The target is a CENP-V/GFA domain-containing protein from Pezizales fungi, possibly just one domain of it. Its binding site is made mostly of loops, with some strand and helix residues, and the binder is an antibody Fv.

Target sequence: MSQSLTGTCLCASIHFTLPPTPPIKTMACYCHDCRKNSGGPYQTNAMYPASSVEISDTRSTLKSYTIHNTSSGSPKEKLFCGECGCMLFTKPGHYKGEMVVVKTGMLDGDGMERLGLQAELFTRDRPGFCRPLEGCKQIETMPGK

Starting design: VH: QVQLQQSRAELARPGASVKMSCKASGYDFDEYSIQWVKQRPGQALEWIGYIFALYDLEKNNQKFKDKATLTADKSSSTAYMQLSSLTSDDSAVYYCARFYSKDEYWGQGTTLTVSS VL: DIVLTQSPAILSVTPGDSVSLSCRASQSIKSNLHWYQQRSHESPRLLITYASERASGIPSRFSGNGSGTDFTLNINSVETEDFGMYFCQQSKKSLMTFGGGTKLEIK

The two are predicted to dock like this:
């Protein structure tokens, strides 16, 4: 059994623990929302059932912002630390709140490397200075589209 | 085609237990939960809970915590619900469902009748 | 728990009429409101998700609007196949709840 991974925001007010079970999916996303949210060319993600991710937020610094008018028609909820600004999670509306997408840059230690990446999404939006990640499935938009 | 096929109608006596099934096909069973919903005759729908087979992760409405036990078998792509300590209030149609955005799928329902 | 109150309980109309069904939440659920149709002896069928987005295969005569606590399902030019029960459902909280329903019946 894998040891459970943990993550924290920069100010350490929010801490989370991932289940020992592997994530449903891991991916890098080049879509415009993901670029704005990460401040880089893509966001690295791991998808889990929301109830499987344990979040500690005793100072109530975790805030939410709802992204409306998405191309999918389902709103997305972005969850971030109100003290340091780190975005830790998104909750896609596709699953009626049952899933959480963990921003793997928030993982402690070597957690990001241990989870790895299975696919790149929205590769049609990849900036010219980025190369495809070797070993990742290349998907122009989203799986099943 | 995505399809959820539920087990046959059940007749039970008070105090007994029943276990009903929901067999999924046409999609990757491990990527979705199976939802369970109760509907008594002429009444509204009531959410019971869900099961994520890959994680063996059950989440129940607290109202059903001691009534319903949700399990799944990944190898057969089948979800199960066991209802225990049956009473006449448990007489209902029970549905399984898979939620995803604009594409929801529901089973045909399993009718449970509890009579003395 | 988030309580959803639907009105009217019964709505009697003639085919061709246009109607509006109401769902009110006991607290803000933003746009986390979904509409279902259930015909006699059938499973529920998703009509509208997230207040205003039609589910796959749903005719354009069905539309939804609202946010916060007040939501409306509109049916333009009711057809005979539209008679039955209509339920709203919220997904804002992990404890999903349904409204009590509105019966749409022929006048």
């Amino acid at each position: 059994m894998s040891q459970s991974l943990t993550g924290t925001c920069l100010c350490a007010s929010i801490h989370f623990t991932l289940p020992p079970t592997p994530p449903i999916k891991t991916m890098a996303c080049y879509c415009h929302d993901c670029r704005k949210n990460s401040g880089g060319p893509y966001q690295t993600n791991a998808m889990y059932p929301a109830s499987s991710v344990e979040i500690s937020d005793t100072r109530s610094t975790l805030k939410s912002y709802t992204i409306h008018n998405t191309s999918s028609g389902s709103p997305k909820e972005k969850l971030f630390c109100g003290e340091c600004g780190c975005m830790l999670f998104t909750k896609p509306g596709h699953y009626k709140g049952e899933m959480v997408v963990v921003k793997t840059g928030m993982l402690d230690g070597d957690g990001m490397e241990r989870l790895g990446l299975q696919a790149e999404l929205f590769t049609r939006d990849r900036p010219g200075f980025c190369r495809p990640l070797e070993g990742c499935k290349q998907i122009e938009t989203m799986p099943g589209k | 085609q995505v399809q959820l096929q539920q087990s046959r109608a059940e007749l039970a006596r008070p105090g007994a237990s029943v276990k009903m099934s929901c067999k999924a096909s046409g999609y990757d069973f491990d990527e979705y939960s199976i939802q369970w919903v109760k509907q008594r005759p002429g009444q509204a729908l009531e959410w019971i809970g869900y099961i994520f087979a890959l994680y063996d992760l059950e989440k129940n409405n607290q109202k059903f915590k001691d009534k319903a036990t949700l399990t799944a078998d990944k190898s057969s792509s089948t979800a199960y619900m066991q209802l225990s300590s049956l009473t006449s209030d448990d007489s209902a149609v029970y549905y399984c469902a898979r939620f995803y955005s604009k594409d929801e799928y529901w089973g045909q329902g399993t009718t449970l009748t509890v009579s003395s | 728990d988030i309580v959803l109150t639907q009105s009217p309980a019964i709505l009697s109309v003639t085919p061709g009429d246009s109607v509006s069904l109401s769902c009110r939440a006991s607290q803000s659920i933003k746009s986390n409101l979904h509409w279902y149709q259930q015909r006699s002896h059938e499973s529920p069928r998703l009509l509208i998700t997230y207040a205003s987005e039609r589910a796959s295969g749903i005719p354009s005569r069905f539309s939804g609007n609202g946010s916060g606590t007040d939501f409306t399902l509109n049916i333009n030019s009711v057809e005979t196949e539209d008679f039955g029960m209509y339920f709203c459902q919220q997904s804002k909280k992990s404890l999903m709840t349904f409204g009590g329903g509105t019966k749409l019946e022929i006048k």

Binder residues are marked heavy or light and numbered sequentially along each chain; unmarked residues belong to the target. The site includes a largely nonpolar patch around Ile24 and Pro49, a loop carrying Ser74, and another running from Gly93 to Glu98. All complexes here are computed models, so the outcomes are predictions rather than measurements.

## Design 1

Light Met96 only grazes target Lys96 and Glu98. What does the replacement light M96R do?

Result: The design is level with the start by the score, so the start remains the baseline. The arginine hydrogen-bonds to the Lys96 backbone, but light Gln89 loses its hydrogen bond to Lys96, perhaps cancelling the gain.

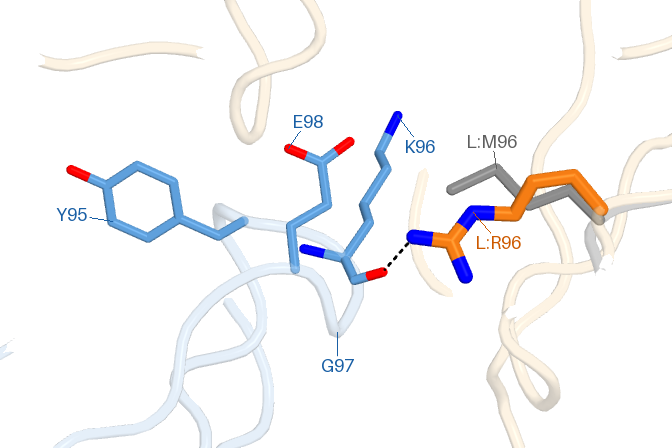
Light M96R near target Tyr95, Lys96 and Glu98, with the old side chain gray, the new one orange and the target blue. Throughout, dashed lines are the polar contacts of just the one model drawn; some don't hold up in repeat predictions, and the text doesn't count them.

## Design 2

Light His34 and Ser91 both rest against target Lys96. How do light H34Y and S91N fare?

Result: The pair is far inferior by the score. No reliable binding pose emerges. Both new side chains are larger and may crowd the lysine.

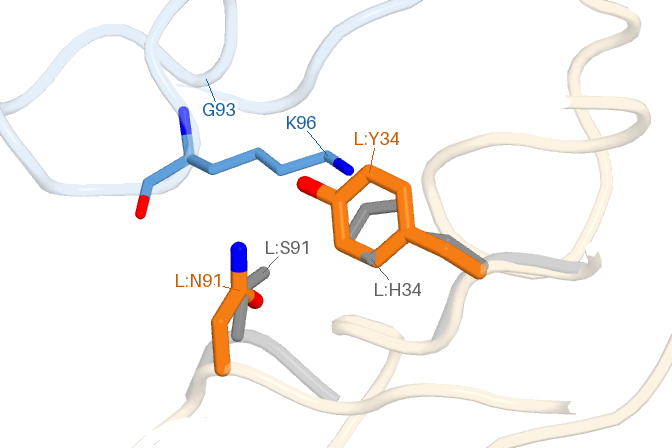
Light H34Y and S91N, overlaid on the baseline pose, near target Gly93 and Lys96.

## Design 3

In CDR-H3, heavy Phe99 meets Lys96, heavy Tyr100 lies against His94 and Tyr95, and heavy Ser101 hydrogen-bonds to Ser74 and the His94 backbone. What follows from heavy F99G, Y100P and S101R?

Result: By the score, this design is greatly inferior, and its placement is uncertain. Flexible glycine beside rigid proline could reshape the loop, though no single replacement can be blamed.

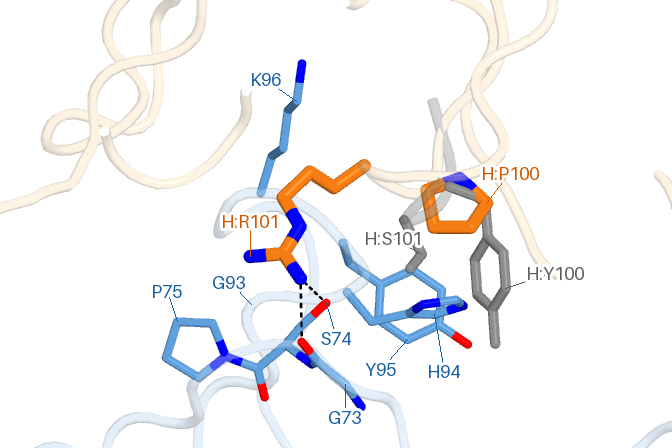
Heavy Y100P and S101R near target Ser74, His94, Tyr95 and Lys96.

## Design 4

What if only heavy Ser101, the partner of Ser74 and His94, changes through S101D?

Result: The score is essentially unchanged, and serine stays. Aspartate keeps the Ser74 hydrogen bond, along with the backbone bond and packing at His94, so its charge seems to add little.

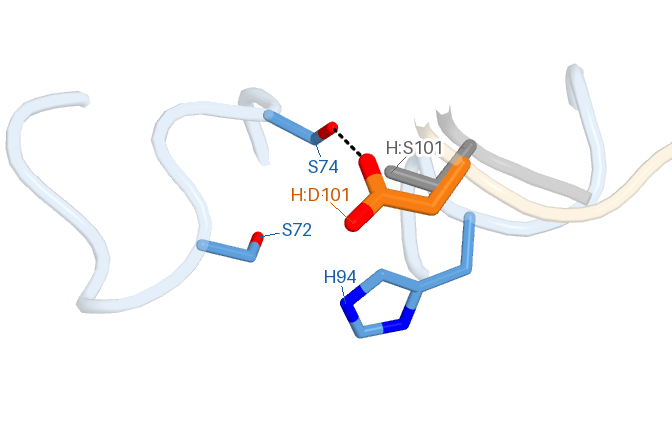
Heavy S101D beside target Ser72, Ser74 and His94.

## Design 5

Light Tyr50 covers Ser74, Pro75 and Gly93 and bonds to the Gly93 backbone, while light Lys30 brushes Ser64 and Thr66. What comes of light Y50Q and K30Q, with heavy S101N at the Ser74 and His94 contact?

Result: The design is comparable to the baseline and is not kept. Heavy Asn101 preserves the serine's contacts, and light Gln30 skims Thr66. Light Gln50 loses packing against Gly93 but retains the other contacts, suggesting that the ring is dispensable.

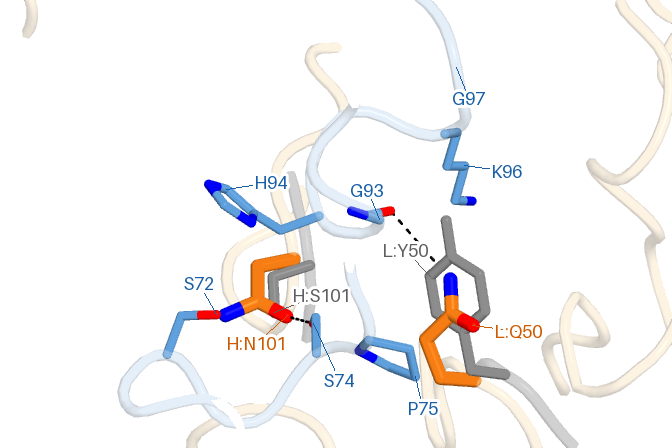
Light Y50Q and heavy S101N near target Ser74, Pro75, Gly93 and His94.

## Design 6

Heavy Ser33 hydrogen-bonds to Glu98, and heavy Phe52 sits against Pro49 and Met99. What do heavy S33D and F52M do?

Result: They leave the design far inferior by the score, without a dependable pose. Aspartate may repel Glu98, and methionine may fit the nonpolar patch less well than a flat ring.

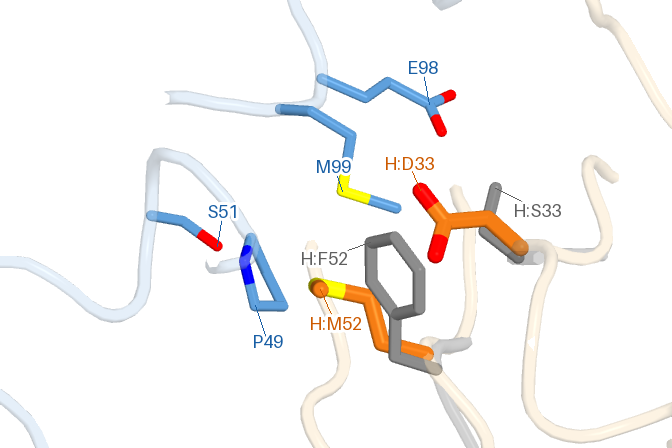
Heavy S33D and F52M, overlaid on the baseline pose, near target Pro49, Glu98 and Met99.

## Design 7

Heavy Glu31 touches Ile24 and forms a salt bridge with Lys25, light Ser31 grazes Pro75, and light Ser91 meets Lys96. How do heavy E31L, light S31R and light S91G compare?

Result: This combination is inferior by a wide margin in the score. Its contacts cannot be trusted, but losing the salt bridge or the support for Lys96 could contribute.

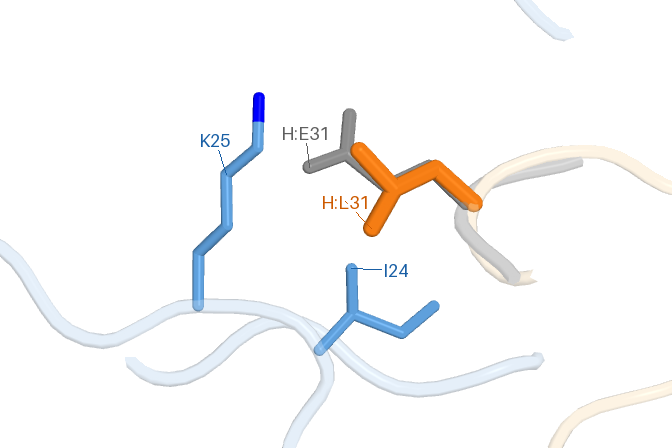
Heavy E31L, overlaid on the baseline pose, beside target Ile24 and Lys25.

## Design 8

Heavy Tyr100 lies against His94 and Tyr95. What happens with heavy Y100L?

Result: The design is superior by the score and becomes the baseline. Leucine keeps both contacts, and a backbone hydrogen bond to Lys96 appears, although Lys96 loses its packing with heavy Phe99 and its bond to light Gln89. The smaller side chain may let the loop settle more favorably.

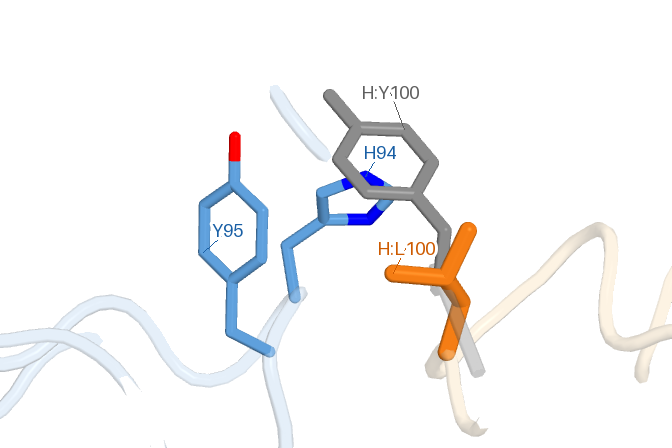
Heavy Y100L beside target His94 and Tyr95.

## Design 9

Light Glu53 just reaches Gly73, and light Met96 now grazes only Lys96. What do light E53K and M96R bring?

Result: The pair is superior by the score, and both carry forward. Light Lys53 remains peripheral, while light Arg96 bonds to the Lys96 backbone and forms a salt bridge with Glu98. That bridge, absent in design 1, may explain the gain, but the two replacements are not tested separately on this baseline.

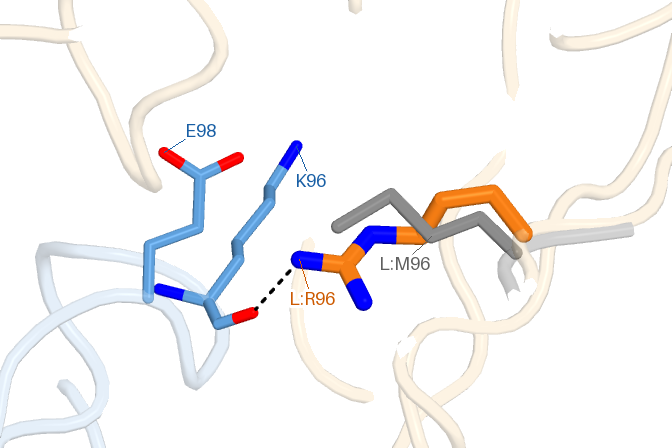
Light M96R beside target Lys96 and Glu98.

## Design 10

Heavy Glu31 pairs with Lys25, heavy Phe99 brushes Lys96, and light Arg96 holds Lys96 and Glu98. What is the effect of heavy E31K, heavy F99D and light R96Y?

Result: The score marks this design as greatly inferior, and no convincing pose is found. A plausible cause is that it removes the partners of Lys25 and Glu98 while putting a like charge near Lys25.

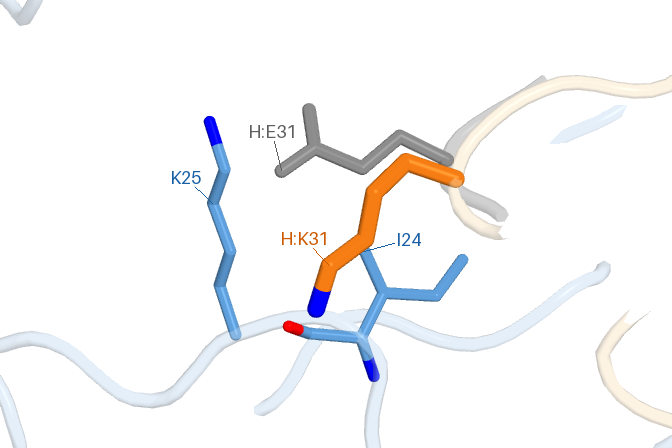
Heavy E31K, overlaid on the baseline pose, near target Ile24 and Lys25.

## Design 11

Neither heavy Asp28 nor heavy Lys102 touches the target consistently. Do heavy D28T and K102E matter?

Result: The score barely moves, and the baseline stands. Heavy Thr28 makes no lasting contact, and heavy Glu102 skims Ser72 and His94. Light Lys53 gains a bond to the Ser72 backbone and packing against Gly73, with no evident benefit.

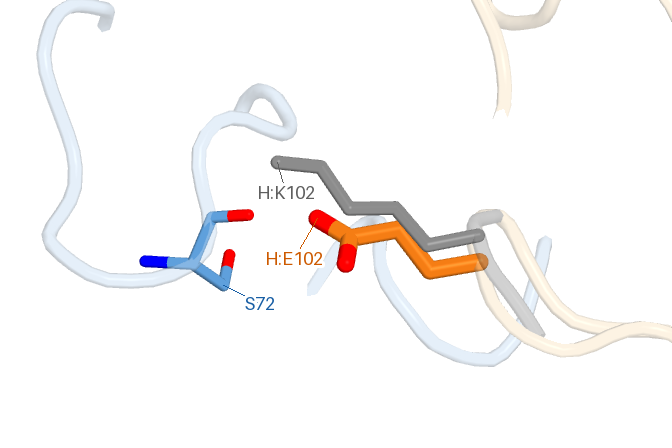
Heavy K102E near target Ser72.

## Design 12

Heavy Leu54 lightly contacts Thr21 and Ile24, while heavy Asp56 and Lys102 have no regular target partner. What about heavy L54R, D56G and K102E?

Result: Superior by the score, this design becomes the baseline. Heavy Arg54 lies along Ile24 and hydrogen-bonds to the backbone of Pro22 and Pro23, whose carbonyls suit its donor groups. Heavy Gly56 makes no stable contact and heavy Glu102 only skims Ser72 and His94, so arginine is the likeliest contributor, though it is not isolated here.

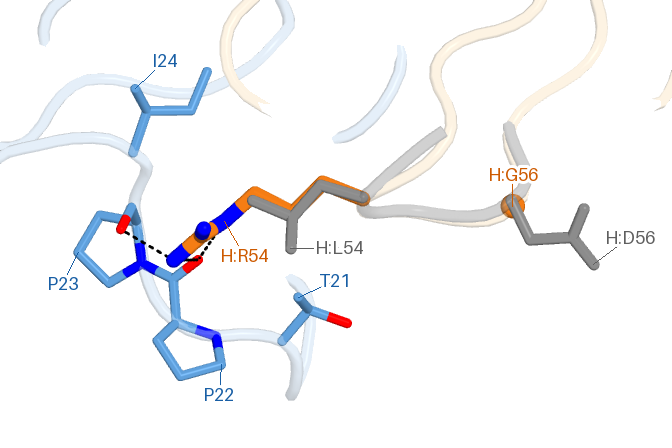
Heavy L54R and D56G near target Thr21, Pro22, Pro23 and Ile24.

## Design 13

Heavy Arg54 engages Pro22, Pro23 and Ile24. How does heavy R54F fare?

Result: It is inferior by the score, so arginine stays. Phenylalanine merely grazes Pro22. Heavy Phe52 also loses contact with Ile24, and heavy Tyr55 with Pro19 and Tyr48, suggesting that arginine's hydrogen bonds help seat CDR-H2.

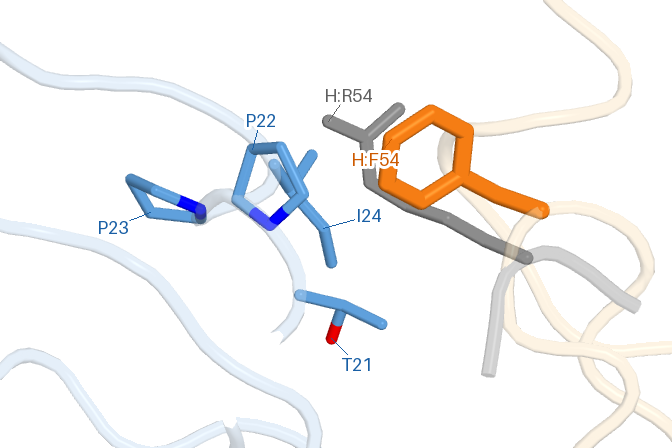
Heavy R54F near target Thr21, Pro22, Pro23 and Ile24.

## Design 14

Heavy Ser101 now hydrogen-bonds through its side chain to Ser74 and His94. What happens when heavy S101A removes the hydroxyl?

Result: The design is about equal by the score, and serine is retained. Alanine loses those bonds but keeps the backbone bond and packing with His94, which apparently suffice.

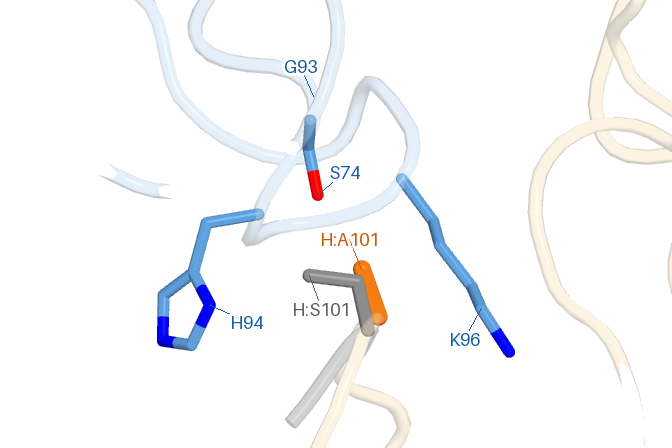
Heavy S101A near target Ser74, Gly93, His94 and Lys96.

## Design 15

Heavy Ile34, in CDR-H1, has no persistent target contact. What does heavy I34M change?

Result: The score stays much the same, and the replacement is not adopted. Methionine also has no regular target partner, which probably explains the tie.

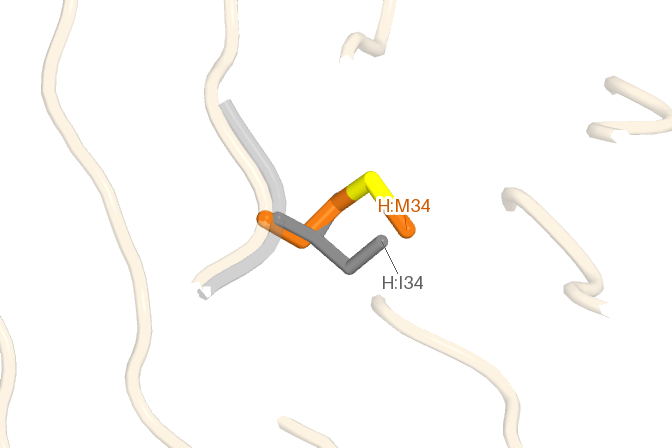
Heavy I34M, with no target residue close enough to draw.

## Design 16

Heavy Glu58 lacks a steady target partner, while heavy Ser101 bonds to Ser74 and His94. How do heavy E58I and S101A perform together?

Result: They are on a par with the baseline, which stands. Heavy Ile58 finds no lasting contact, and heavy Ala101 behaves as before. Heavy Leu57 gains packing against Pro49, apparently too little to matter.

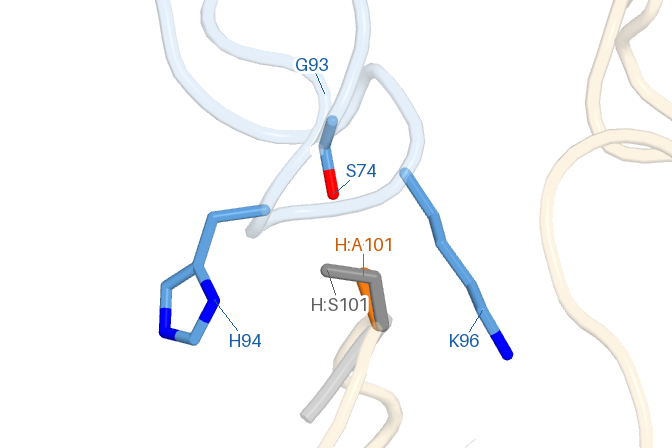
Heavy S101A beside target Ser74, Gly93, His94 and Lys96.

## What the target wants

Design 12 is the best overall, far superior to the start by the score and with a confidently modelled interface. It carries heavy L54R, D56G, Y100L and K102E, plus light E53K and M96R.

Final design: VH: QVQLQQSRAELARPGASVKMSCKASGYDFDEYSIQWVKQRPGQALEWIGYIFARYGLEKNNQKFKDKATLTADKSSSTAYMQLSSLTSDDSAVYYCARFLSEDEYWGQGTTLTVSS VL: DIVLTQSPAILSVTPGDSVSLSCRASQSIKSNLHWYQQRSHESPRLLITYASKRASGIPSRFSGNGSGTDFTLNINSVETEDFGMYFCQQSKKSLRTFGGGTKLEIK

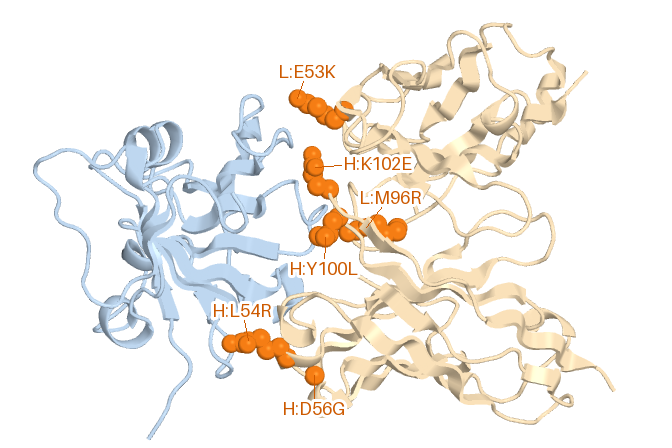
The final complex, with the target pale blue, the binder pale orange and side chains that differ from the start as orange spheres.

At the target's Gly93 to Glu98 loop, the predictions favor leucine over tyrosine at heavy 100, against His94 and Tyr95. Target Lys96 is held by acidic heavy Glu104, light Tyr36 and light His34. Target Glu98 takes hydrogen bonds from neutral heavy Ser33 and heavy Gln35, and a salt bridge from light Arg96.

Around Ile24 and Pro49, the favored design uses aromatic heavy Phe52 and heavy Tyr55 for packing, with arginine at heavy 54 donating hydrogen bonds to the target backbone. Heavy 101 is more forgiving, accepting serine, alanine, aspartate or asparagine, and light 50 appears to tolerate glutamine.

The predictions disfavor phenylalanine at heavy 54. With less certainty, because these replacements come in groups, they also argue against crowding Lys96, placing an acid beside Glu98, removing the acid near Lys25, and putting glycine and proline into CDR-H3.